RsfS is a bacterial ribosomal silencing factor, a protein that keeps the two ribosomal subunits from joining. The site considered here spans a largely hydrophobic stretch of beta sheet with acidic residues at its edges, the neighboring loops and helix, and the start of the chain.

The target sequence: MGPSESPGGKVVIDLDSLEKVRIIASTVRDKKAKDVTVLELKEISIITDYFVVCSGESTTQVRAIVDHIEERLRSQGFRPAGVEGYRNSQWILMDFGDVIVHVFEDETRKFYTIEKLWLDAPRIEI

The starting design, a helical minibinder of 86 residues: PSDKEIAISLAEQIIEVLELLMKSEMEFIRIMHRNLKKRVEEYLEEVKKIKSPKLAKKVKEYLRKNLRKARADLKRVREADEEARQ

Computed backbone of the complex, before any changes:
Amino acid sequence: MGPSESPGGKVVIDLDSLEKVRIIASTVRDKKAKDVTVLELKEISIITDYFVVCSGESTTQVRAIVDHIEERLRSQGFRPAGVEGYRNSQWILMDFGDVIVHVFEDETRKFYTIEKLWLDAPRIEI
Amino acid sequence: PSDKEIAISLAEQIIEVLELLMKSEMEFIRIMHRNLKKRVEEYLEEVKKIKSPKLAKKVKEYLRKNLRKARADLKRVREADEEARQ
């Protein structure tokens, strides 16, 4: 359920969800993330509008990718609603509401599980 | 019942589905639906404050769509758990 329908009349975040995805995808590629995949979920799942999924070769790289995403989106006025898994950095989830980012260490199989659940989701070319 | 009362019921039903999803064997699923449940609970409190009949109708239709999506996610998760055991 994305933030676009506010019953209280609250202002929707100015940055378009897809533009947020573009910034994130560019950011992870700058940090040499592998297997960058964008899934469009907004018509098929309540969970979010987009997944951005990628891999790092080490927990150090995973953490660096996540730190860079946080920095870049903060400069645009956005902070994640939640960040999970940062301590171990084998998998880090960044929840921006309308976009959820998954950054995996290469050896972690959670990447396959996430994509498998939403095989019917359109892939977005960015 | 009014559109507002229906919207409240729909949001409550979504929360019930998310509670079931939070029982998933998959940690990613539990975490994402826990975070989403918090947002839906906040949304429900805003729905209770609606005074415009036009807005209540729009919110009702939005919540109907999301209940269908929540149920689809529950089916997806249950089928994945069953396949993994085979």

All structures and outcomes here are computed predictions, not laboratory measurements.

The binder meets RsfS mainly with its second and third helices. On helix 2, M32 nestles among the target's I47, F51, L93 and I100, while helix 3 follows the target loop from K42 to I46. Each trial makes one or more swaps in the best design so far, the incumbent, and is ranked against it.

Trial 1 swaps R to H at position 39 and Y to R at position 62, and the design ranks lower. On helix 2, R39 forms a salt bridge with the target's D95, which the shorter, mostly neutral histidine loses. On helix 3, R62 gains a salt bridge to the target's E5 but gives up tyrosine's contact with M1 and its hydrogen bond to the G2 backbone. Either swap could be responsible.

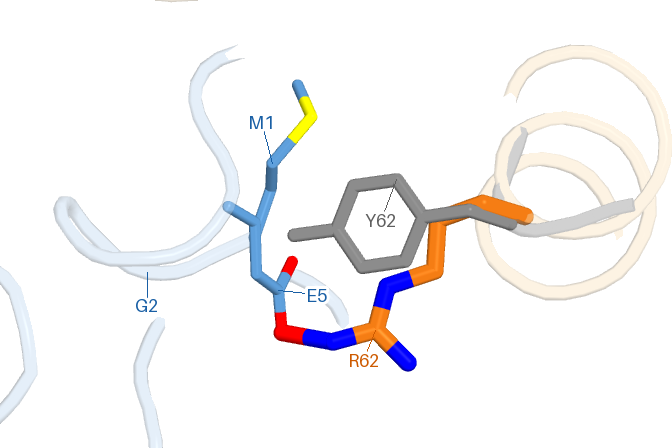
Y to R at position 62 near the target's M1, G2 and E5, with the old side chain gray, the new one orange and target residues blue. The close-ups each come from a single predicted structure, whose polar contacts are dashed; the discussion ignores those that don't recur across predictions.

In trial 2, I to T at position 31 and R to K at position 34 together rank lower. Both helix 2 positions start out against the target's E84. Threonine still reaches it, but lysine, despite its positive charge, does not keep arginine's salt bridge. That loss is a plausible cause, though the pair leaves it unproven.

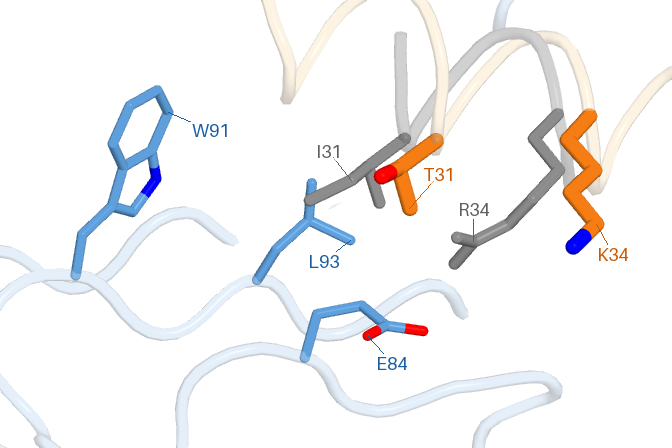
I to T at position 31 and R to K at position 34, with the target's E84, W91 and L93.

Trial 3 changes Y to M at position 62, which ranks lower. Where tyrosine rests against the target's M1 and E5, methionine only grazes them, and the bond to G2 is gone. A flexible chain seems a poor substitute for a broad ring here.

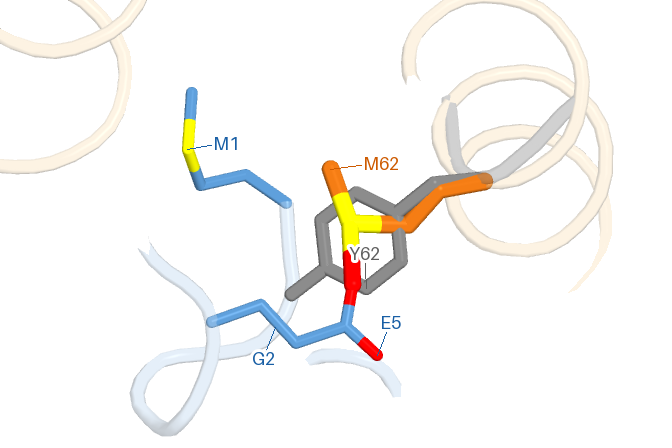
Y to M at position 62, beside the target's M1, G2 and E5.

With Y to L at position 43, trial 4 ranks lower. This helix 2 tyrosine touches the target's M1, E5 and P7 and hydrogen bonds to the E5 backbone. Leucine, shorter and without a hydroxyl, holds none of these, and the binder's Y62 and N66 also lose M1. The tyrosine may help settle the target's N-terminal segment against both helices.

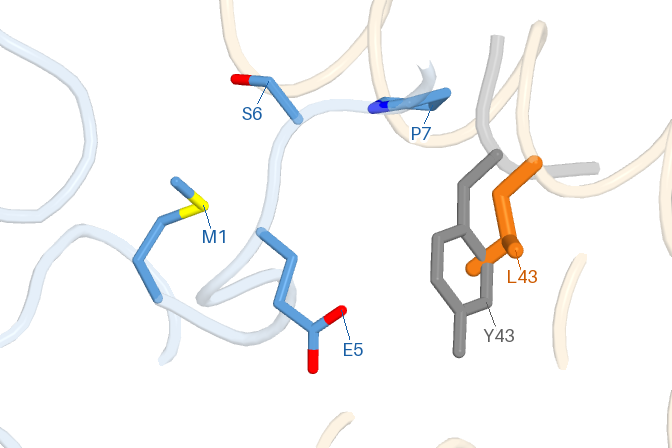
Y to L at position 43, with the target's M1, E5, S6 and P7.

Trial 5, I to R at position 29, ranks far lower. Either side chain reaches from helix 2 to the target's L117, but arginine brings a charge to a hydrophobic contact, which is probably costly. Elsewhere the binder's M26 gains the target's Y112, while losses include the hydrogen bond from the binder's N35 to the target's D95.

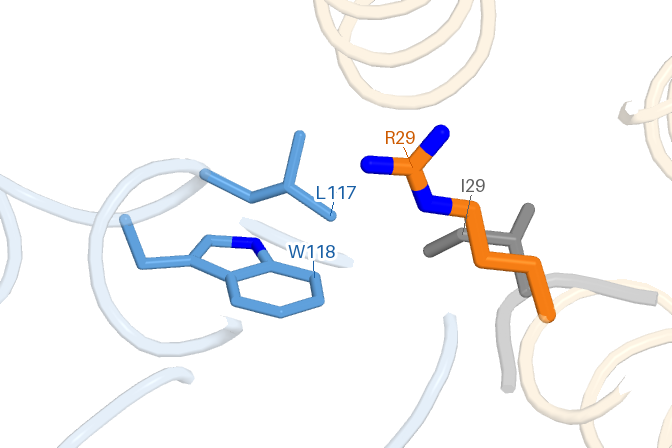
I to R at position 29, next to the target's L117 and W118.

Swapping D to S at position 73 in trial 6 leaves the design ranked far lower. From helix 3, aspartate lies against the target's S45 and hydrogen bonds to both S45 and the I46 backbone. Serine keeps only the bond to S45, suggesting that the carboxylate's reach and two oxygens matter for holding this loop.

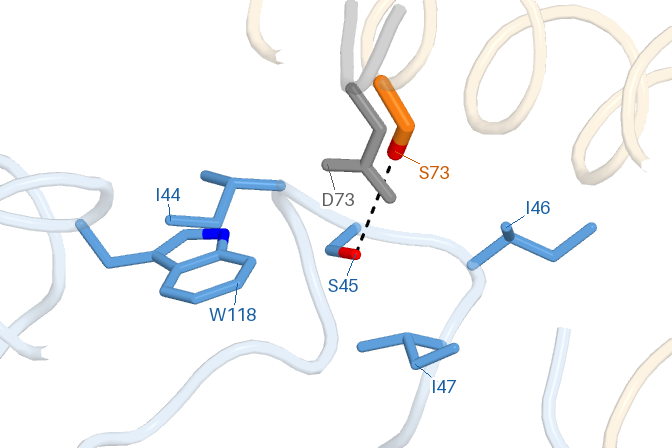
D to S at position 73, with the target's I44 to I47 and W118.

Trial 7 pairs I to M at position 14 with E to F at position 27 and ranks lower. On helix 1, I14 just brushes the target's I46, and methinine makes no lasting contact. On helix 2, F27 reaches the target's W91, where glutamate had no partner, but the binder's V40 and Y43 lose the target's M1. A new aromatic contact does not guarantee a better design.

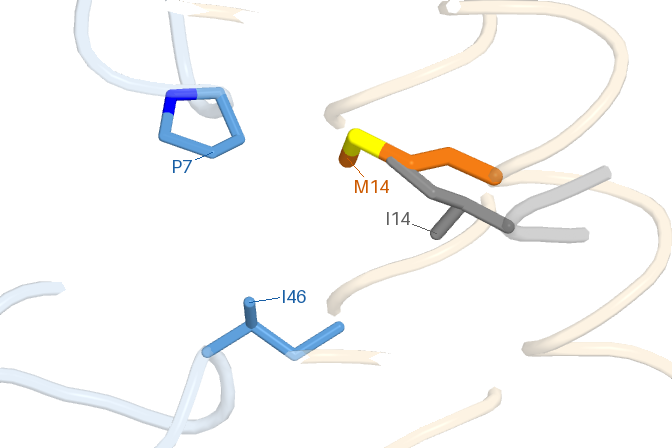
I to M at position 14, with the target's P7 and I46.

Trial 8 tries Y to F at position 62 and ranks about level, so the incumbent stays. Phenylalanine keeps the contacts with the target's M1 and E5 without the hydrogen bond to G2. Set beside the methionine result, this suggests the ring matters more than the hydroxyl.

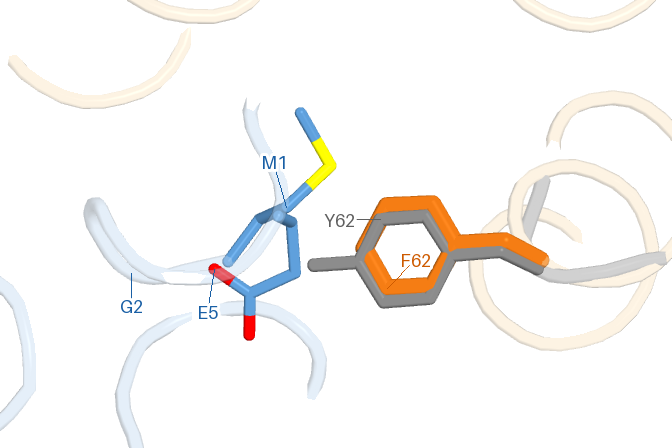
Y to F at position 62, beside the target's M1, G2 and E5.

In trial 9, I to K at position 31 comes with A to Y at position 70, and the result ranks far lower. In the incumbent, I31 touches the target's E84, and A70, on helix 3, sits against the target's I46. The variant cannot be placed reliably on RsfS, so its contacts are unknown. Crowding by the bulky tyrosine is one possibility.

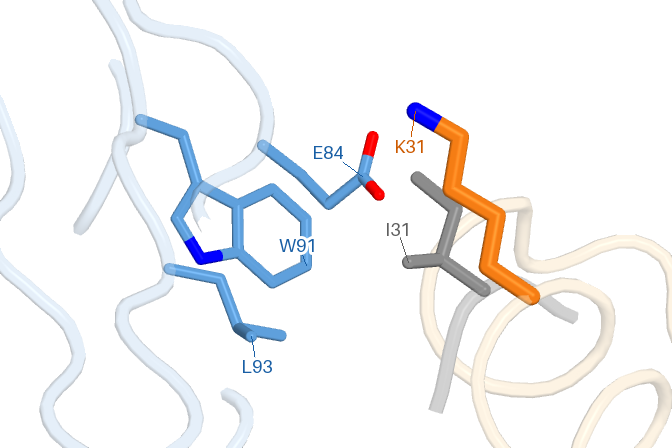
I to K at position 31, with the target's E84, W91 and L93.

Trial 10 makes a single swap, A to L at position 70, and ranks far lower. Although larger, leucine loses alanine's contact with the target's I46, and the binder's V40, Y43 and N66 all come away from the target's M1. There may be room for little more than a methyl group, so that extra bulk shifts the binder.

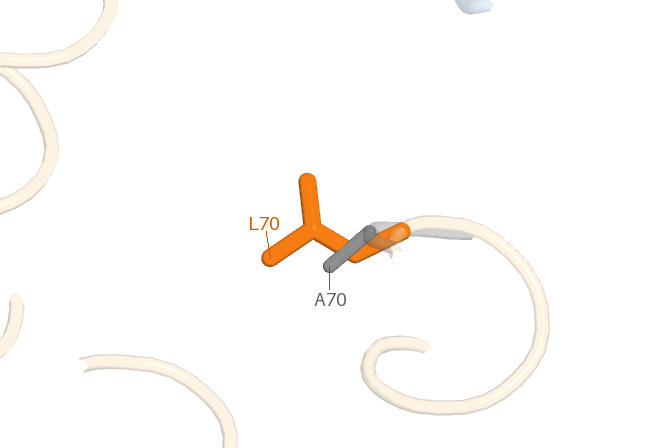
A to L at position 70, with the old binder overlaid on the new pose and no target residue near enough to draw.

A to G at position 80, in trial 11, ranks lower. Both residues only skim the target's L117, so the local contacts do not explain the drop. Glycine may loosen helix 3, which would fit the loss of distant contacts with the target's M1 and G2.

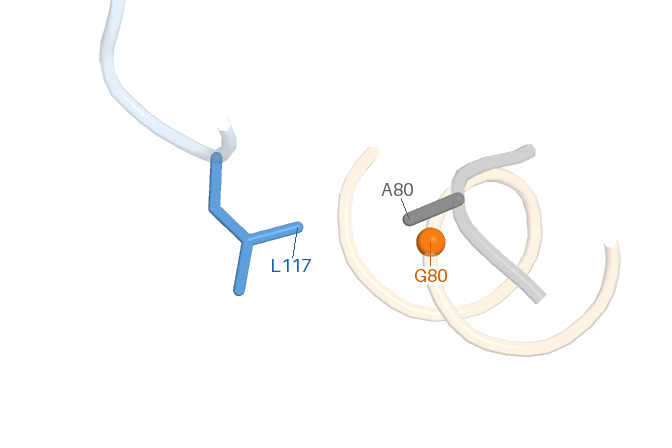
A to G at position 80, near the target's L117.

Trial 12 swaps Y to W at position 62 and roughly ties with the incumbent, which is kept. Tryptophan lies along the target's M1, G2 and P3 and leaves E5, while the binder's Y43 and N66 lose M1. This position appears to accept a range of aromatic rings.

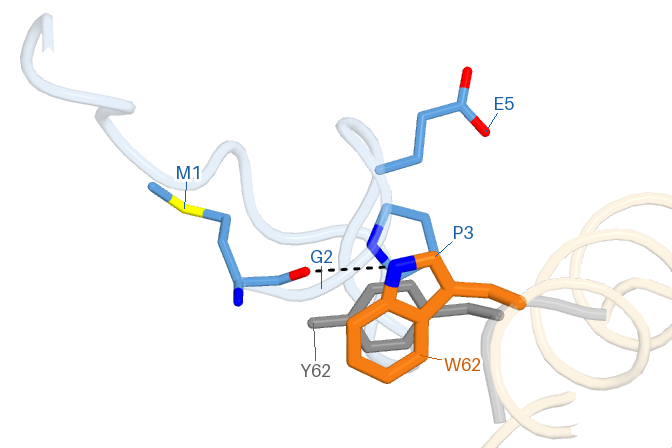
Y to W at position 62, with the target's M1, G2, P3 and E5.

Trial 13 changes F to M at position 28 and ranks higher, becoming the incumbent. On helix 2, phenylalanine touches the target's W91 and I114. Methionine keeps W91 and trades I114 for the strand residues E84 and L93, and the binder's nearby M26 gains the target's W91 and Y112. A flexible hydrophobic chain probably follows this sheet surface better than a rigid ring. M28 is carried forward.

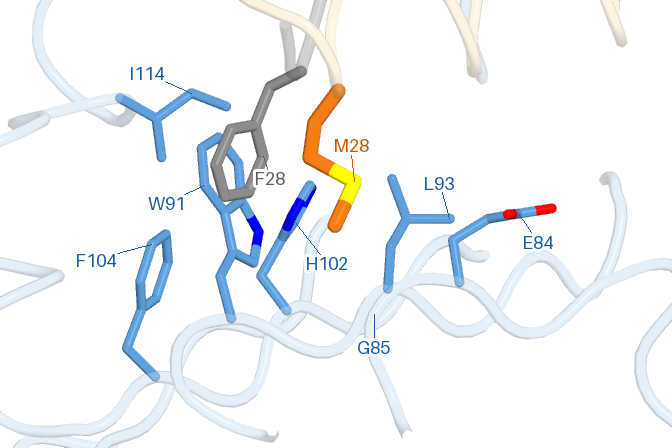
F to M at position 28, among target residues including E84, W91, L93 and I114.

Trial 14 combines A to V at position 70 with V to F at position 77, and it ranks far lower. V70 still meets the target's I46, and further along helix 3, F77 leans on L117 and W118, where valine only grazed L117. However, the binder's M32 and L36 lose the target's I47, and D73 loses a hydrogen bond that the incumbent makes to the target's W118. Bulk at either position may pry the central interface apart.

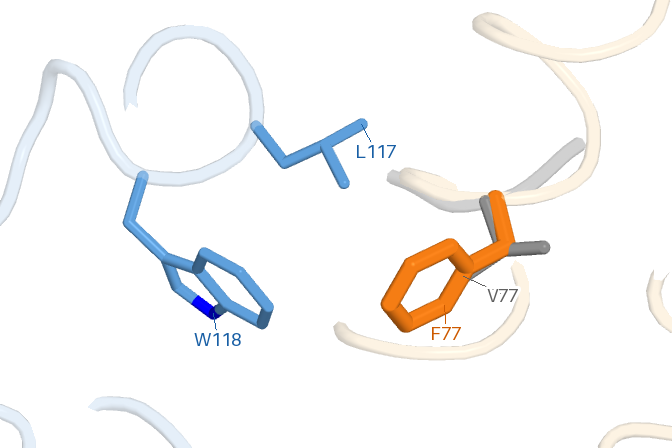
V to F at position 77, beside the target's L117 and W118.

With K to E at position 54, trial 15 ranks about the same and is not kept. Neither side chain on helix 3 engages the target, which likely explains why reversing the charge matters so little.

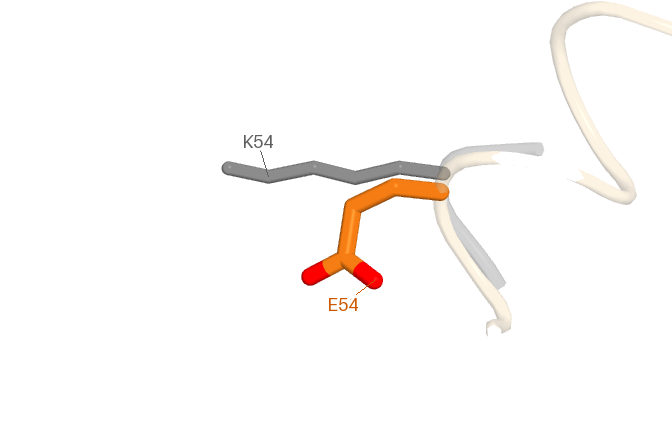
K to E at position 54, with no target residue close enough to show.

Trial 16, A to T at position 70, ranks far lower. Threonine retains contact with the target's I46, but the binder's D73 loses its bond to that residue's backbone, and L36 loses the target's I47. Even a small branched side chain seems enough to disturb the fit along this loop.

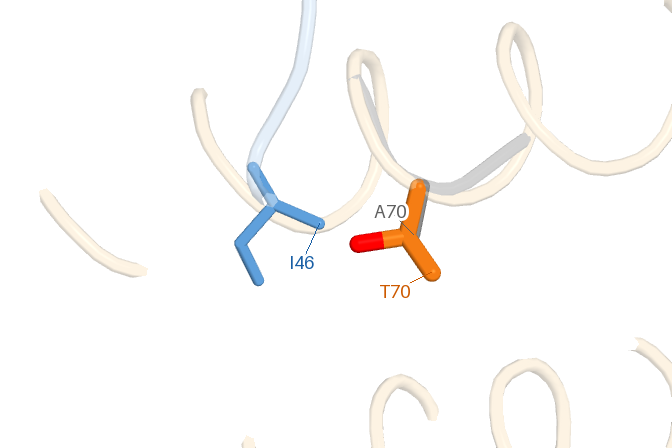
A to T at position 70, next to the target's I46.

In trial 17, H to Y at position 33 and N to Q at position 66 rank higher, and both are kept. Y33 on helix 2 touches the target's I47, as histidine did, and Q66 on helix 3 touches M1 and I46, as asparagine did. The binder's D73 loses its bond to the target's W118. These contacts do not explain the gain. The larger side chains may fit the same surfaces more snugly, but neither can be credited alone.

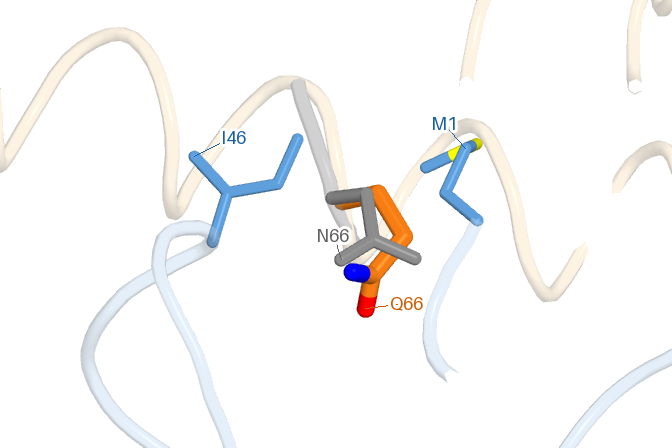
N to Q at position 66, with the target's M1 and I46.

The best design overall thus carries F to M at position 28, H to Y at position 33 and N to Q at position 66. It ranks far higher than the start, and its interface is predicted with confidence.

Its sequence: PSDKEIAISLAEQIIEVLELLMKSEMEMIRIMYRNLKKRVEEYLEEVKKIKSPKLAKKVKEYLRKQLRKARADLKRVREADEEARQ

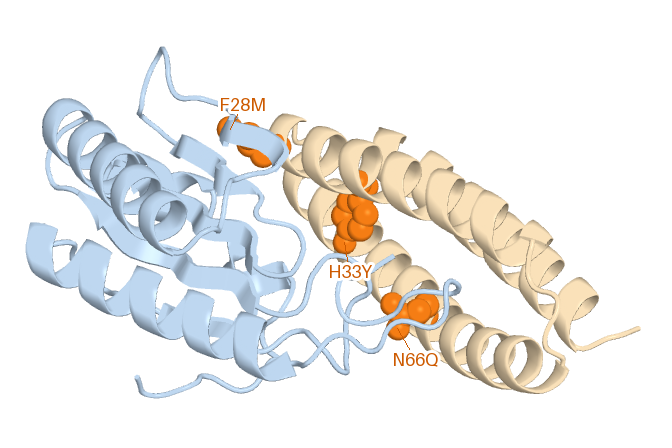
The final complex, with the target pale blue, the binder pale orange and side chains that differ from the start as orange spheres.

Against RsfS, the predictions favor a binder that covers the sheet with adaptable hydrophobic side chains: methionine at position 28 over the target's W91 and L93, alongside M32, which is central but never varied. Along the target's loop from S45 to I47, they favor aspartate at binder position 73 for its hydrogen bonds, alanine at 70 for a close approach, and Y33 and Q66 as a pair. For the target's N-terminal segment, they favor tyrosine at binder position 43 and an aromatic ring at 62. Arginines facing the target's E84 and D95 look worth keeping, although they are changed only in paired swaps and only the R39 bridge to D95 persists in the final model.

The predictions weigh most heavily against enlarging position 70, placing arginine at 29 beside the target's L117, or shortening D73 to serine, and they also disfavor glycine at 80. Added bulk looks useful only where it leaves the fit around the target's I46 and I47 intact.